The target was KdpE from Acidithiobacillus, a DNA-binding response regulator. Its site was a largely nonpolar helical surface, edged by charged side chains and adjoined by a short loop.

Target sequence: MAQEAAILLVEDDAAIAQFLQRALRAEGHYDLRWENTAAKAKVGLRQRRSQGADPFLAIFLDLGLPDGDGLDLIPWFRRETPESIVMVLSARGQEVDKVEALQRGADDYLTKPFTVGELLARLQAHLRRLGRKSEQGPLRVGDWALVDDRRCLRIGAREISLTAKEYQLLRLLLRHAGAVLTHRQILAAIWGPSHAEDNHYVRIYIQRLREKIEADPNAPQYLITELGLGYRLVIPDPSRSDS

Starting binder, a helical miniprotein of 64 residues: EDSGDEAFDMYMKVKNEIKEKGINSEEGIIIAFKELVKSMKEKGLDIDSSFIKLMYYQLYMLIQ

The two are predicted to dock like this:
């Protein structure tokens, strides 16, 4: 049976839910299943499991639900689907609310309002920490192929040698092609969480990659700055990845 | 018919135009957003206040 990565969204505001469904499809290529109550979320998750489908990749959980406090869902999700990332998306911005959600087992707490880029960046960071098996080995998107043992990038007949950190950064960007990775995400992935404020390191390494990859490093076609957020790798026509 | 799909498509076009034109001022974002909302209303799209706030925040954060 075909299996797809799915995300459960528990959110009572239909406008927010439908916006997130469209935005995550368009910008992250994720399918959101939306449930508007705690009870429906529980039924939907149990139905998915009884059908033998893969666990939800992530759960986006609003705490302000009509049929109870979403905080009580967190430990329930941890028991019923321990594989899933649990991200709380809530208007409650007080530190005590964040600490409580994390103590109950949430992986992250994101206060409304947030950008789609910020949500995707945090999701992708958590996926990396859970050790997704598809994050290792050969990687190809469109004409771009990473060669692990030589630490190089191939684009058609072109071969570009990379340093270890350049390779690591490019692999991160290529694995998430089309998605925005924030400065903090890149820093945490490449240098570790203690370097989260060293934004100059990211800018330097992006420029180094541009100098190696772009025809004009000052007018990049692939390694795009997303103003105020971070960086995105754009691969022309990624549907041709196995051509 | 899902007017939410049309509203989202209009929003995405404006977001892409802001990036393409290199708009990086708060005034430019506000102008683009007001024209977007005006265009949605002229097409008779039912625009929820939560959707309006979400769109504005996404566009505003492009310049941060």
């Amino acid at each position: 049976m075909a299996q797809e990565a799915a995300i459960l969204l528990v959110e009572d505001d239909a406008a927010i839910a439908q916006f997130l469904q469209r935005a995550l499809r368009a910008e992250g290529h994720y399918d959101l299943r939306w449930e508007n109550t705690a009870a429906k979320a529980k039924v939907g998750l149990r139905q998915r499991r009884s059908q033998g489908a893969d666990p939800f990749l992530a759960i986006f959980l609003d705490l302000g639900l009509p049929d109870g406090d979403g905080l009580d869902l967190i430990p329930w999700f941890r028991r019923e689907t321990p594989e899933s990332i649990v991200m709380v998306l809530s208007a409650r911005g007080q530190e005590v609310d964040k600490v409580e959600a994390l103590q109950r087992g949430a992986d992250d707490y994101l206060t409304k309002p947030f950008t789609v880029g910020e949500l995707l960046a945090r999701l992708q960071a958590h996926l990396r920490r859970l050790g997704r098996k598809s994050e290792q080995g050969p990687l190809r998107v469109g004409d771009w192929a990473l060669v692990d043992d030589r630490r190089c990038l191939r684009i058609g007949a072109r071969e570009i040698s990379l340093t270890a950190k350049e390779y690591q950064l490019l692999r991160l960007l290529l694995r998430h092609a089309g998605a925005v990775l924030t400065h903090r995400q890149i820093l945490a992935a490449i240098w570790g969480p203690s370097h989260a404020e060293d934004n100059h390191y990211v800018r330097i390494y992006i420029q180094r990659l541009r100098e190696k990859i772009e025809a004009d490093p000052n007018a990049p076609q692939y390694l795009i700055t997303e103003l105020g957020l971070g960086y995105r790798l754009v691969i022309p026509d990624p549907s041709r990845s196995d051509s | 018919e899902d007017s939410g799909d049309e509203a989202f498509d209009m929003y995405m076009k404006v977001k892409n135009e802001i990036k393409e034109k290199g708009i990086n001022s708060e005034e430019g974002i506000i102008i683009a957003f007001k024209e977007l909302v005006k265009s949605m209303k002229e097409k008779g799209l039912d625009i929820d206040s939560s959707f309006i706030k979400l769109m504005y925040y996404q566009l505003y954060m492009l310049i941060q």

All structures and changes in binding described here were computed, and none was measured in a laboratory.

In the starting model, the binder's first and third helices met over target F19, with salt bridges to target R22 and E27 on one flank and backbone hydrogen bonds to target F114 and V116 on the other. Each candidate was made by editing the working design, meaning the best binder so far.

The first candidate carried F8->Y. Binder F8, on the first helix, lay against target F19, R22, A23 and A26. In this variant, predicted recognition of the target was about equal to that of the working design, which kept F8. The tyrosine held the same neighbours and added a hydrogen bond to target E27, but the pose shifted. Binder D9 and F51 gained contacts, while binder K15 lost its salt bridge and L54 and Q58 parted from target F19. The gains and losses may have cancelled.

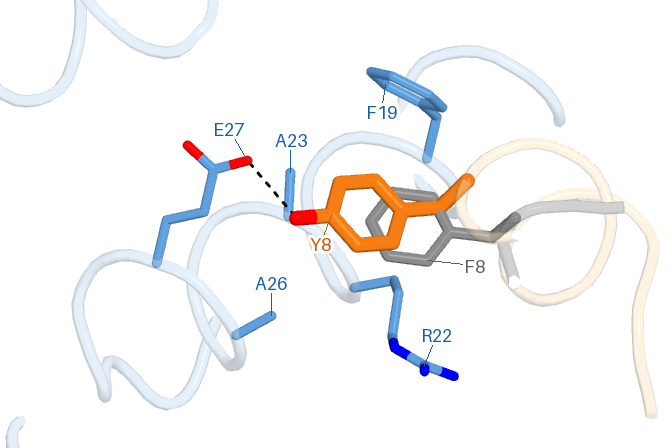
F8->Y beside target F19, R22, A23, A26 and E27, with the old side chain gray, the new one orange and target residues blue. Only one of the repeated predictions is pictured each time, with dashes for its possible hydrogen bonds; the text goes by what most predictions agree on, which may be fewer bonds.

The edit Q58->Y replaced a third-helix glutamine that touched target F19 and T115 and hydrogen-bonded to the backbone of target F114 and V116. Modelled binding after the edit was greatly reduced, and the binder could not be placed reliably. A bulky ring probably could neither fit the space nor reproduce the amide's hydrogen bonds.

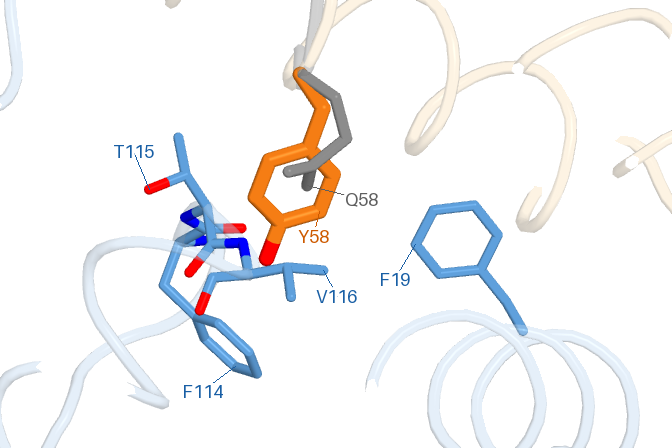
Q58->Y laid onto the earlier pose, with target F19, F114, T115 and V116.

Y11->F removed the hydroxyl from a first-helix ring resting on target F19. The edit was predicted to weaken the interaction. The phenylalanine still met target F19, so the contacts did not explain the loss.

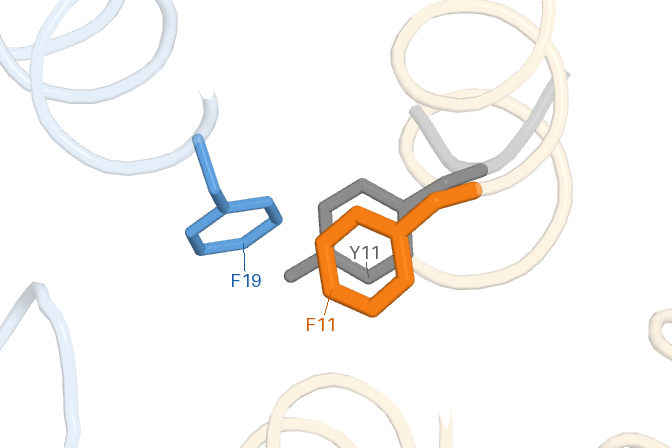
Y11->F beside target F19.

F8->N put a small amide in place of the ring that covered target F19, R22, A23 and A26. Against the working design, the computed outcome was strongly negative, with no dependable pose. Asparagine was probably too short and polar to cover this patch.

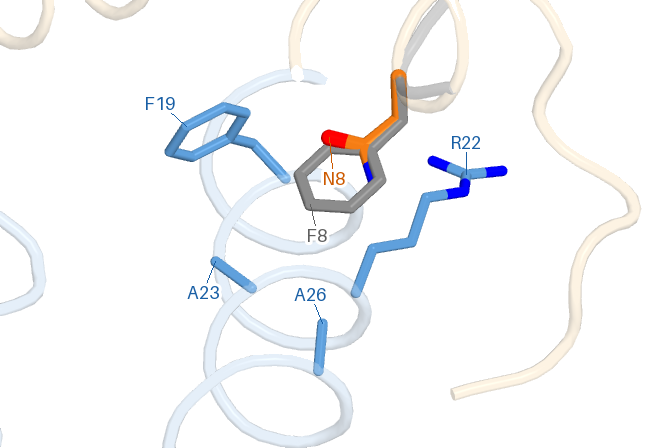
F8->N laid onto the earlier pose, with target F19, R22, A23 and A26.

Y57->K changed a third-helix residue that leaned on the target loop at P113, F114 and T115. Given this edit, predicted binding dropped. The lysine made no lasting contact with the target, suggesting that a flexible, charged chain was a poor substitute for a broad ring against the loop.

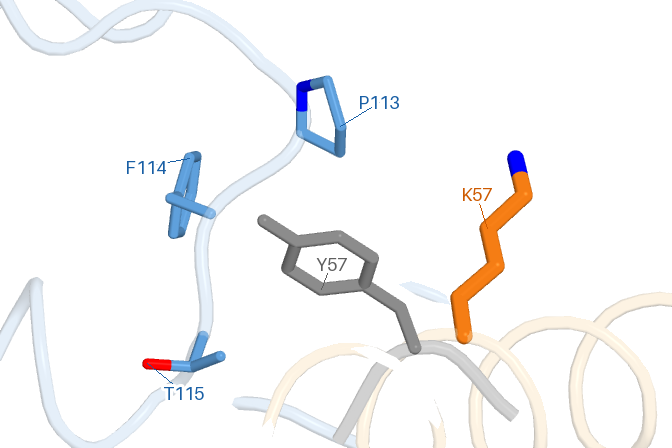
Y57->K beside target P113, F114 and T115.

F8->D introduced a carboxylate where the binder's phenylalanine met target F19, R22, A23 and A26. Predicted recognition was far poorer than in the working design, and the model settled on no trustworthy arrangement. Any attraction to target R22 apparently could not repay the loss of nonpolar surface.

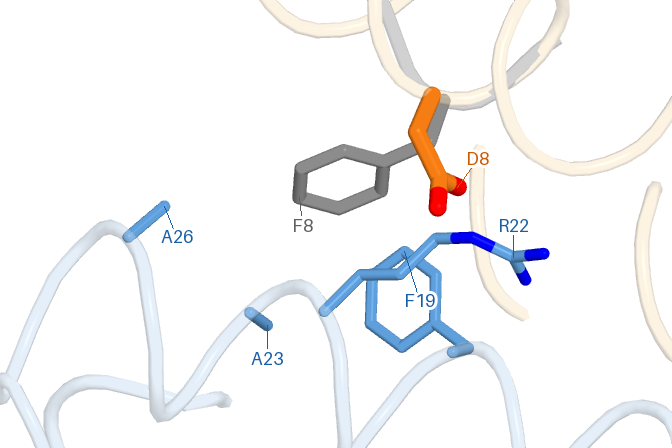
F8->D laid onto the earlier pose, with target F19, R22, A23 and A26.

K15->S shortened the first-helix residue that formed a salt bridge with target E27. Modelled binding after this edit was reduced, and the binder's placement became uncertain. Serine had neither the charge nor the reach for that pairing, which was the likely cost.

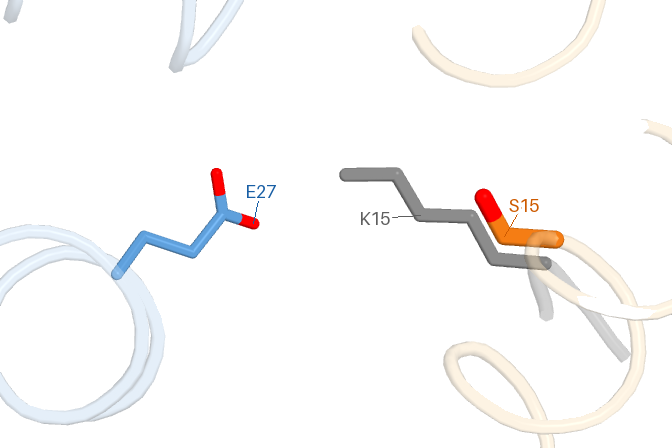
K15->S with target E27.

Q58->V placed a branched hydrocarbon where glutamine had touched target F19 and T115 and bonded to the neighbouring backbone. The edit was predicted to weaken the interaction severely, and no reliable complex emerged. A valine side chain cannot form hydrogen bonds, so the links to target F114 and V116 were presumably forfeited.

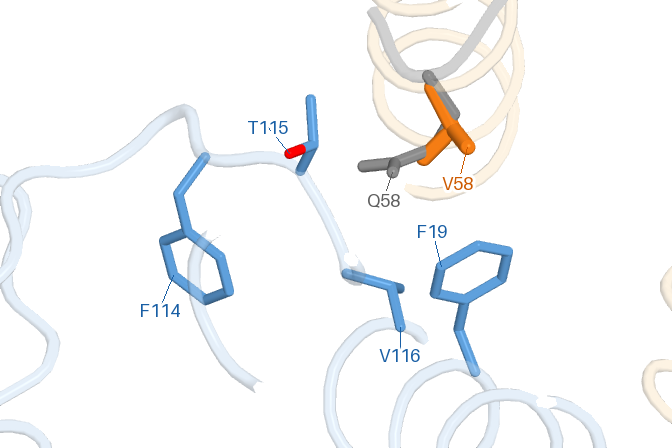
Q58->V laid onto the earlier pose, with target F19, F114, T115 and V116.

L54->R altered a third-helix leucine seated against target I16 and F19. The computed comparison with the working design was strongly negative for binding, and left the pose unresolved. A long, charged side chain was probably hard to accommodate against these nonpolar residues.

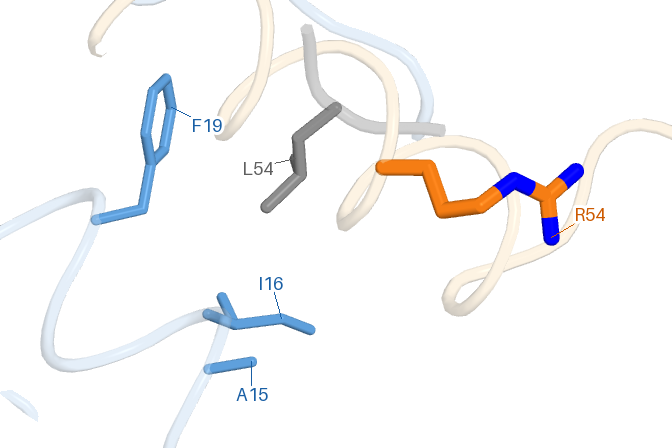
L54->R with target A15, I16 and F19.

M61->W enlarged a residue near the end of the third helix that touched target T115. With this edit, expected binding fell. Tryptophan reached the same threonine and nothing more, so its rigid bulk may have been a burden with no return.

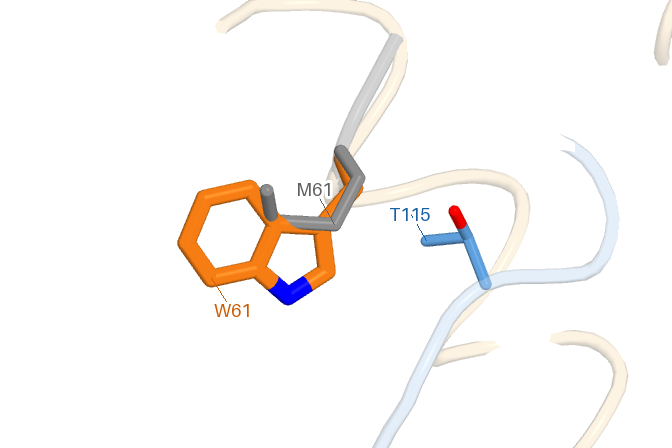
M61->W beside target T115.

L54->I exchanged the leucine on target I16 and F19 for its isomer. Predicted recognition improved, and this candidate became the working design. Isoleucine touched the same target residues. Moving the branch nearer the backbone may have refined the fit while preserving the nonpolar character that arginine lacked.

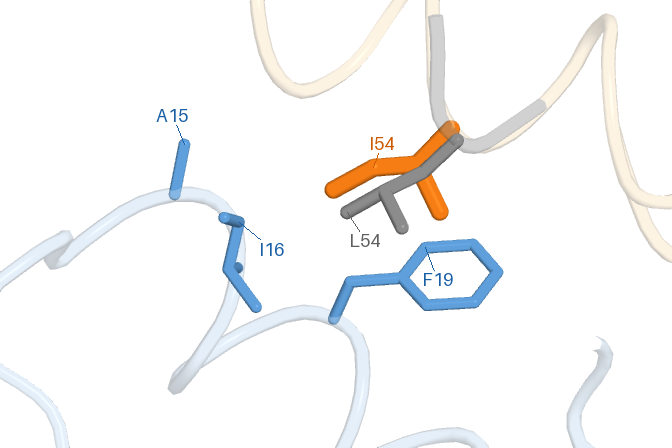
L54->I beside target A15, I16 and F19.

Q58->N removed one methylene from the side chain that met target F19 and T115 and bonded to the backbone of target F114 and V116. Modelled binding was reduced relative to the working design, now carrying I54. Asparagine retained the packing and the bond to V116 but lost the bond to F114, and binder F8 lost touch with target A26. The shorter amide seemed to do part of glutamine's job, consistent with a milder loss than tyrosine or valine had caused.

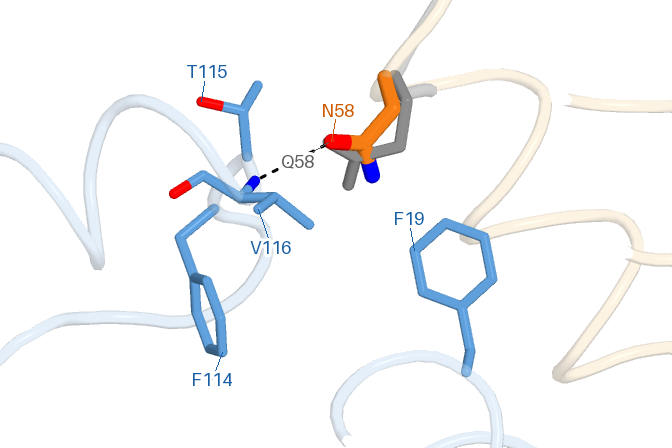
Q58->N beside target F19, F114, T115 and V116.

D46->N neutralized a binder loop residue that had no persistent contact with the target. The edit was predicted to leave the interaction essentially alone and was not carried forward. Asparagine also stayed clear of the target, which probably explained the indifference.

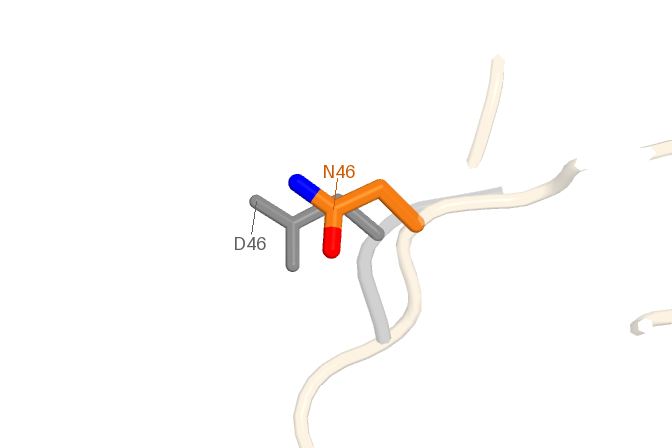
D46->N, with no target residue near enough to be drawn.

G4->Y added an aromatic side chain early in the first helix, where glycine only grazed target R22. The computed outcome was strongly positive for binding, and Y4 joined I54 in the working design. The tyrosine merely brushed target Q18 and R22, while binder F51 gained a contact with target Q18. These modest contacts did not fully explain so large a gain. Replacing a flexible glycine may have steadied the helix, or the ring may have helped seat the edge of the interface.

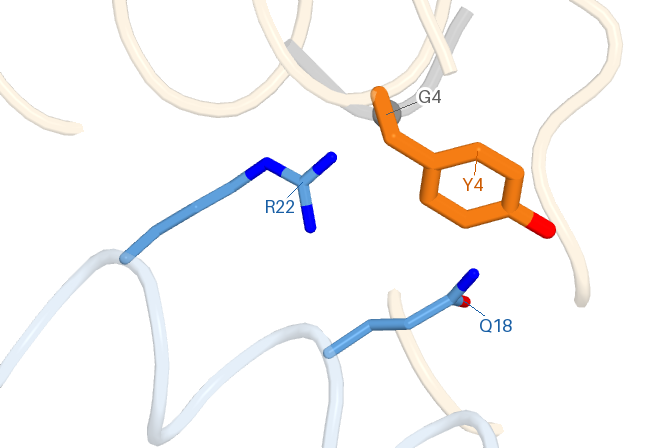
G4->Y beside target Q18 and R22.

I31->E put a charge on the binder's second helix, at a position with no regular partner on the target. Predicted binding stayed about level, and the working design kept I31. Glutamate found no partner either, as would be expected away from the interface.

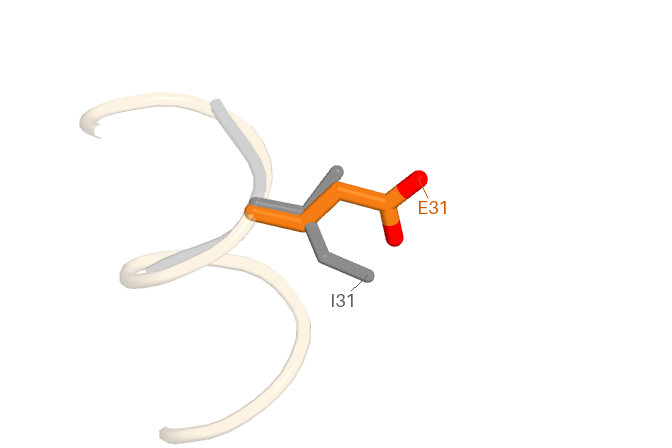
I31->E, with no target residue near enough to be drawn.

F8->D was then made in the design carrying Y4 and I54, where binder F8 still covered target F19, R22, A23 and A26. Predicted recognition was far poorer than in the working design, and no credible pose was found. The gains elsewhere evidently could not make up for trading this ring for a charge.

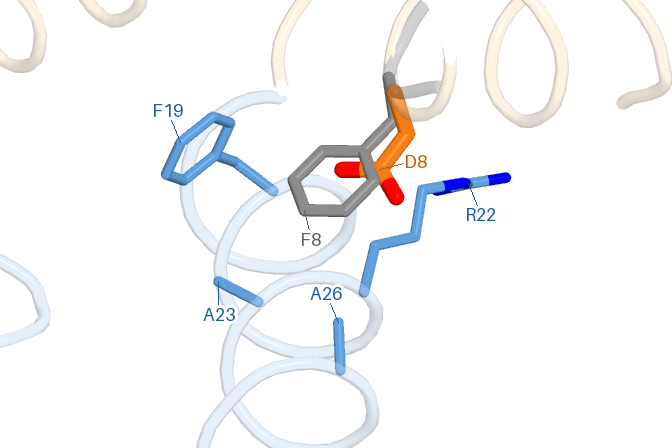
F8->D laid onto the pose of the preceding working design, with target F19, R22, A23 and A26.

The best design overall was G4->Y/L54->I. Its interface was modelled with confidence, and its predicted binding was far better than that of the starting binder.

Final sequence: EDSYDEAFDMYMKVKNEIKEKGINSEEGIIIAFKELVKSMKEKGLDIDSSFIKIMYYQLYMLIQ

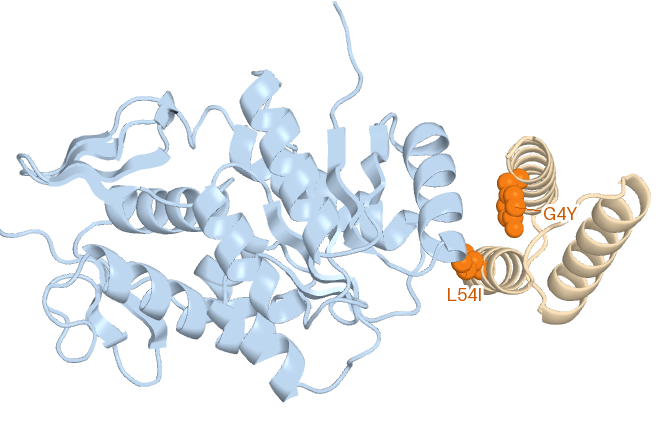
The whole final complex, with the target pale blue, the binder pale orange and the side chains of G4->Y/L54->I as orange spheres.

Taken together, the predictions favored a binder that surrounded target F19 with aromatic and aliphatic side chains and secured the margins with polar groups of sufficient reach. On the binder's first helix, that meant phenylalanine or tyrosine at position 8, tyrosine over phenylalanine at 11, lysine at 15 to pair with target E27, and tyrosine over glycine at 4. On the third helix, it meant a nonpolar residue at 54, preferably isoleucine, tyrosine at 57 against the target loop, glutamine at 58 to reach the backbone of target F114 and V116, and methionine over tryptophan at 61. The final interface also included binder D5 paired with target R22, binder M12 against target E27 and binder F51 on target A15, Q18 and F19, although none of these was varied. The changes the predictions most disfavored were a small polar or acidic residue at binder position 8, arginine at 54, and loss of the amide at 58.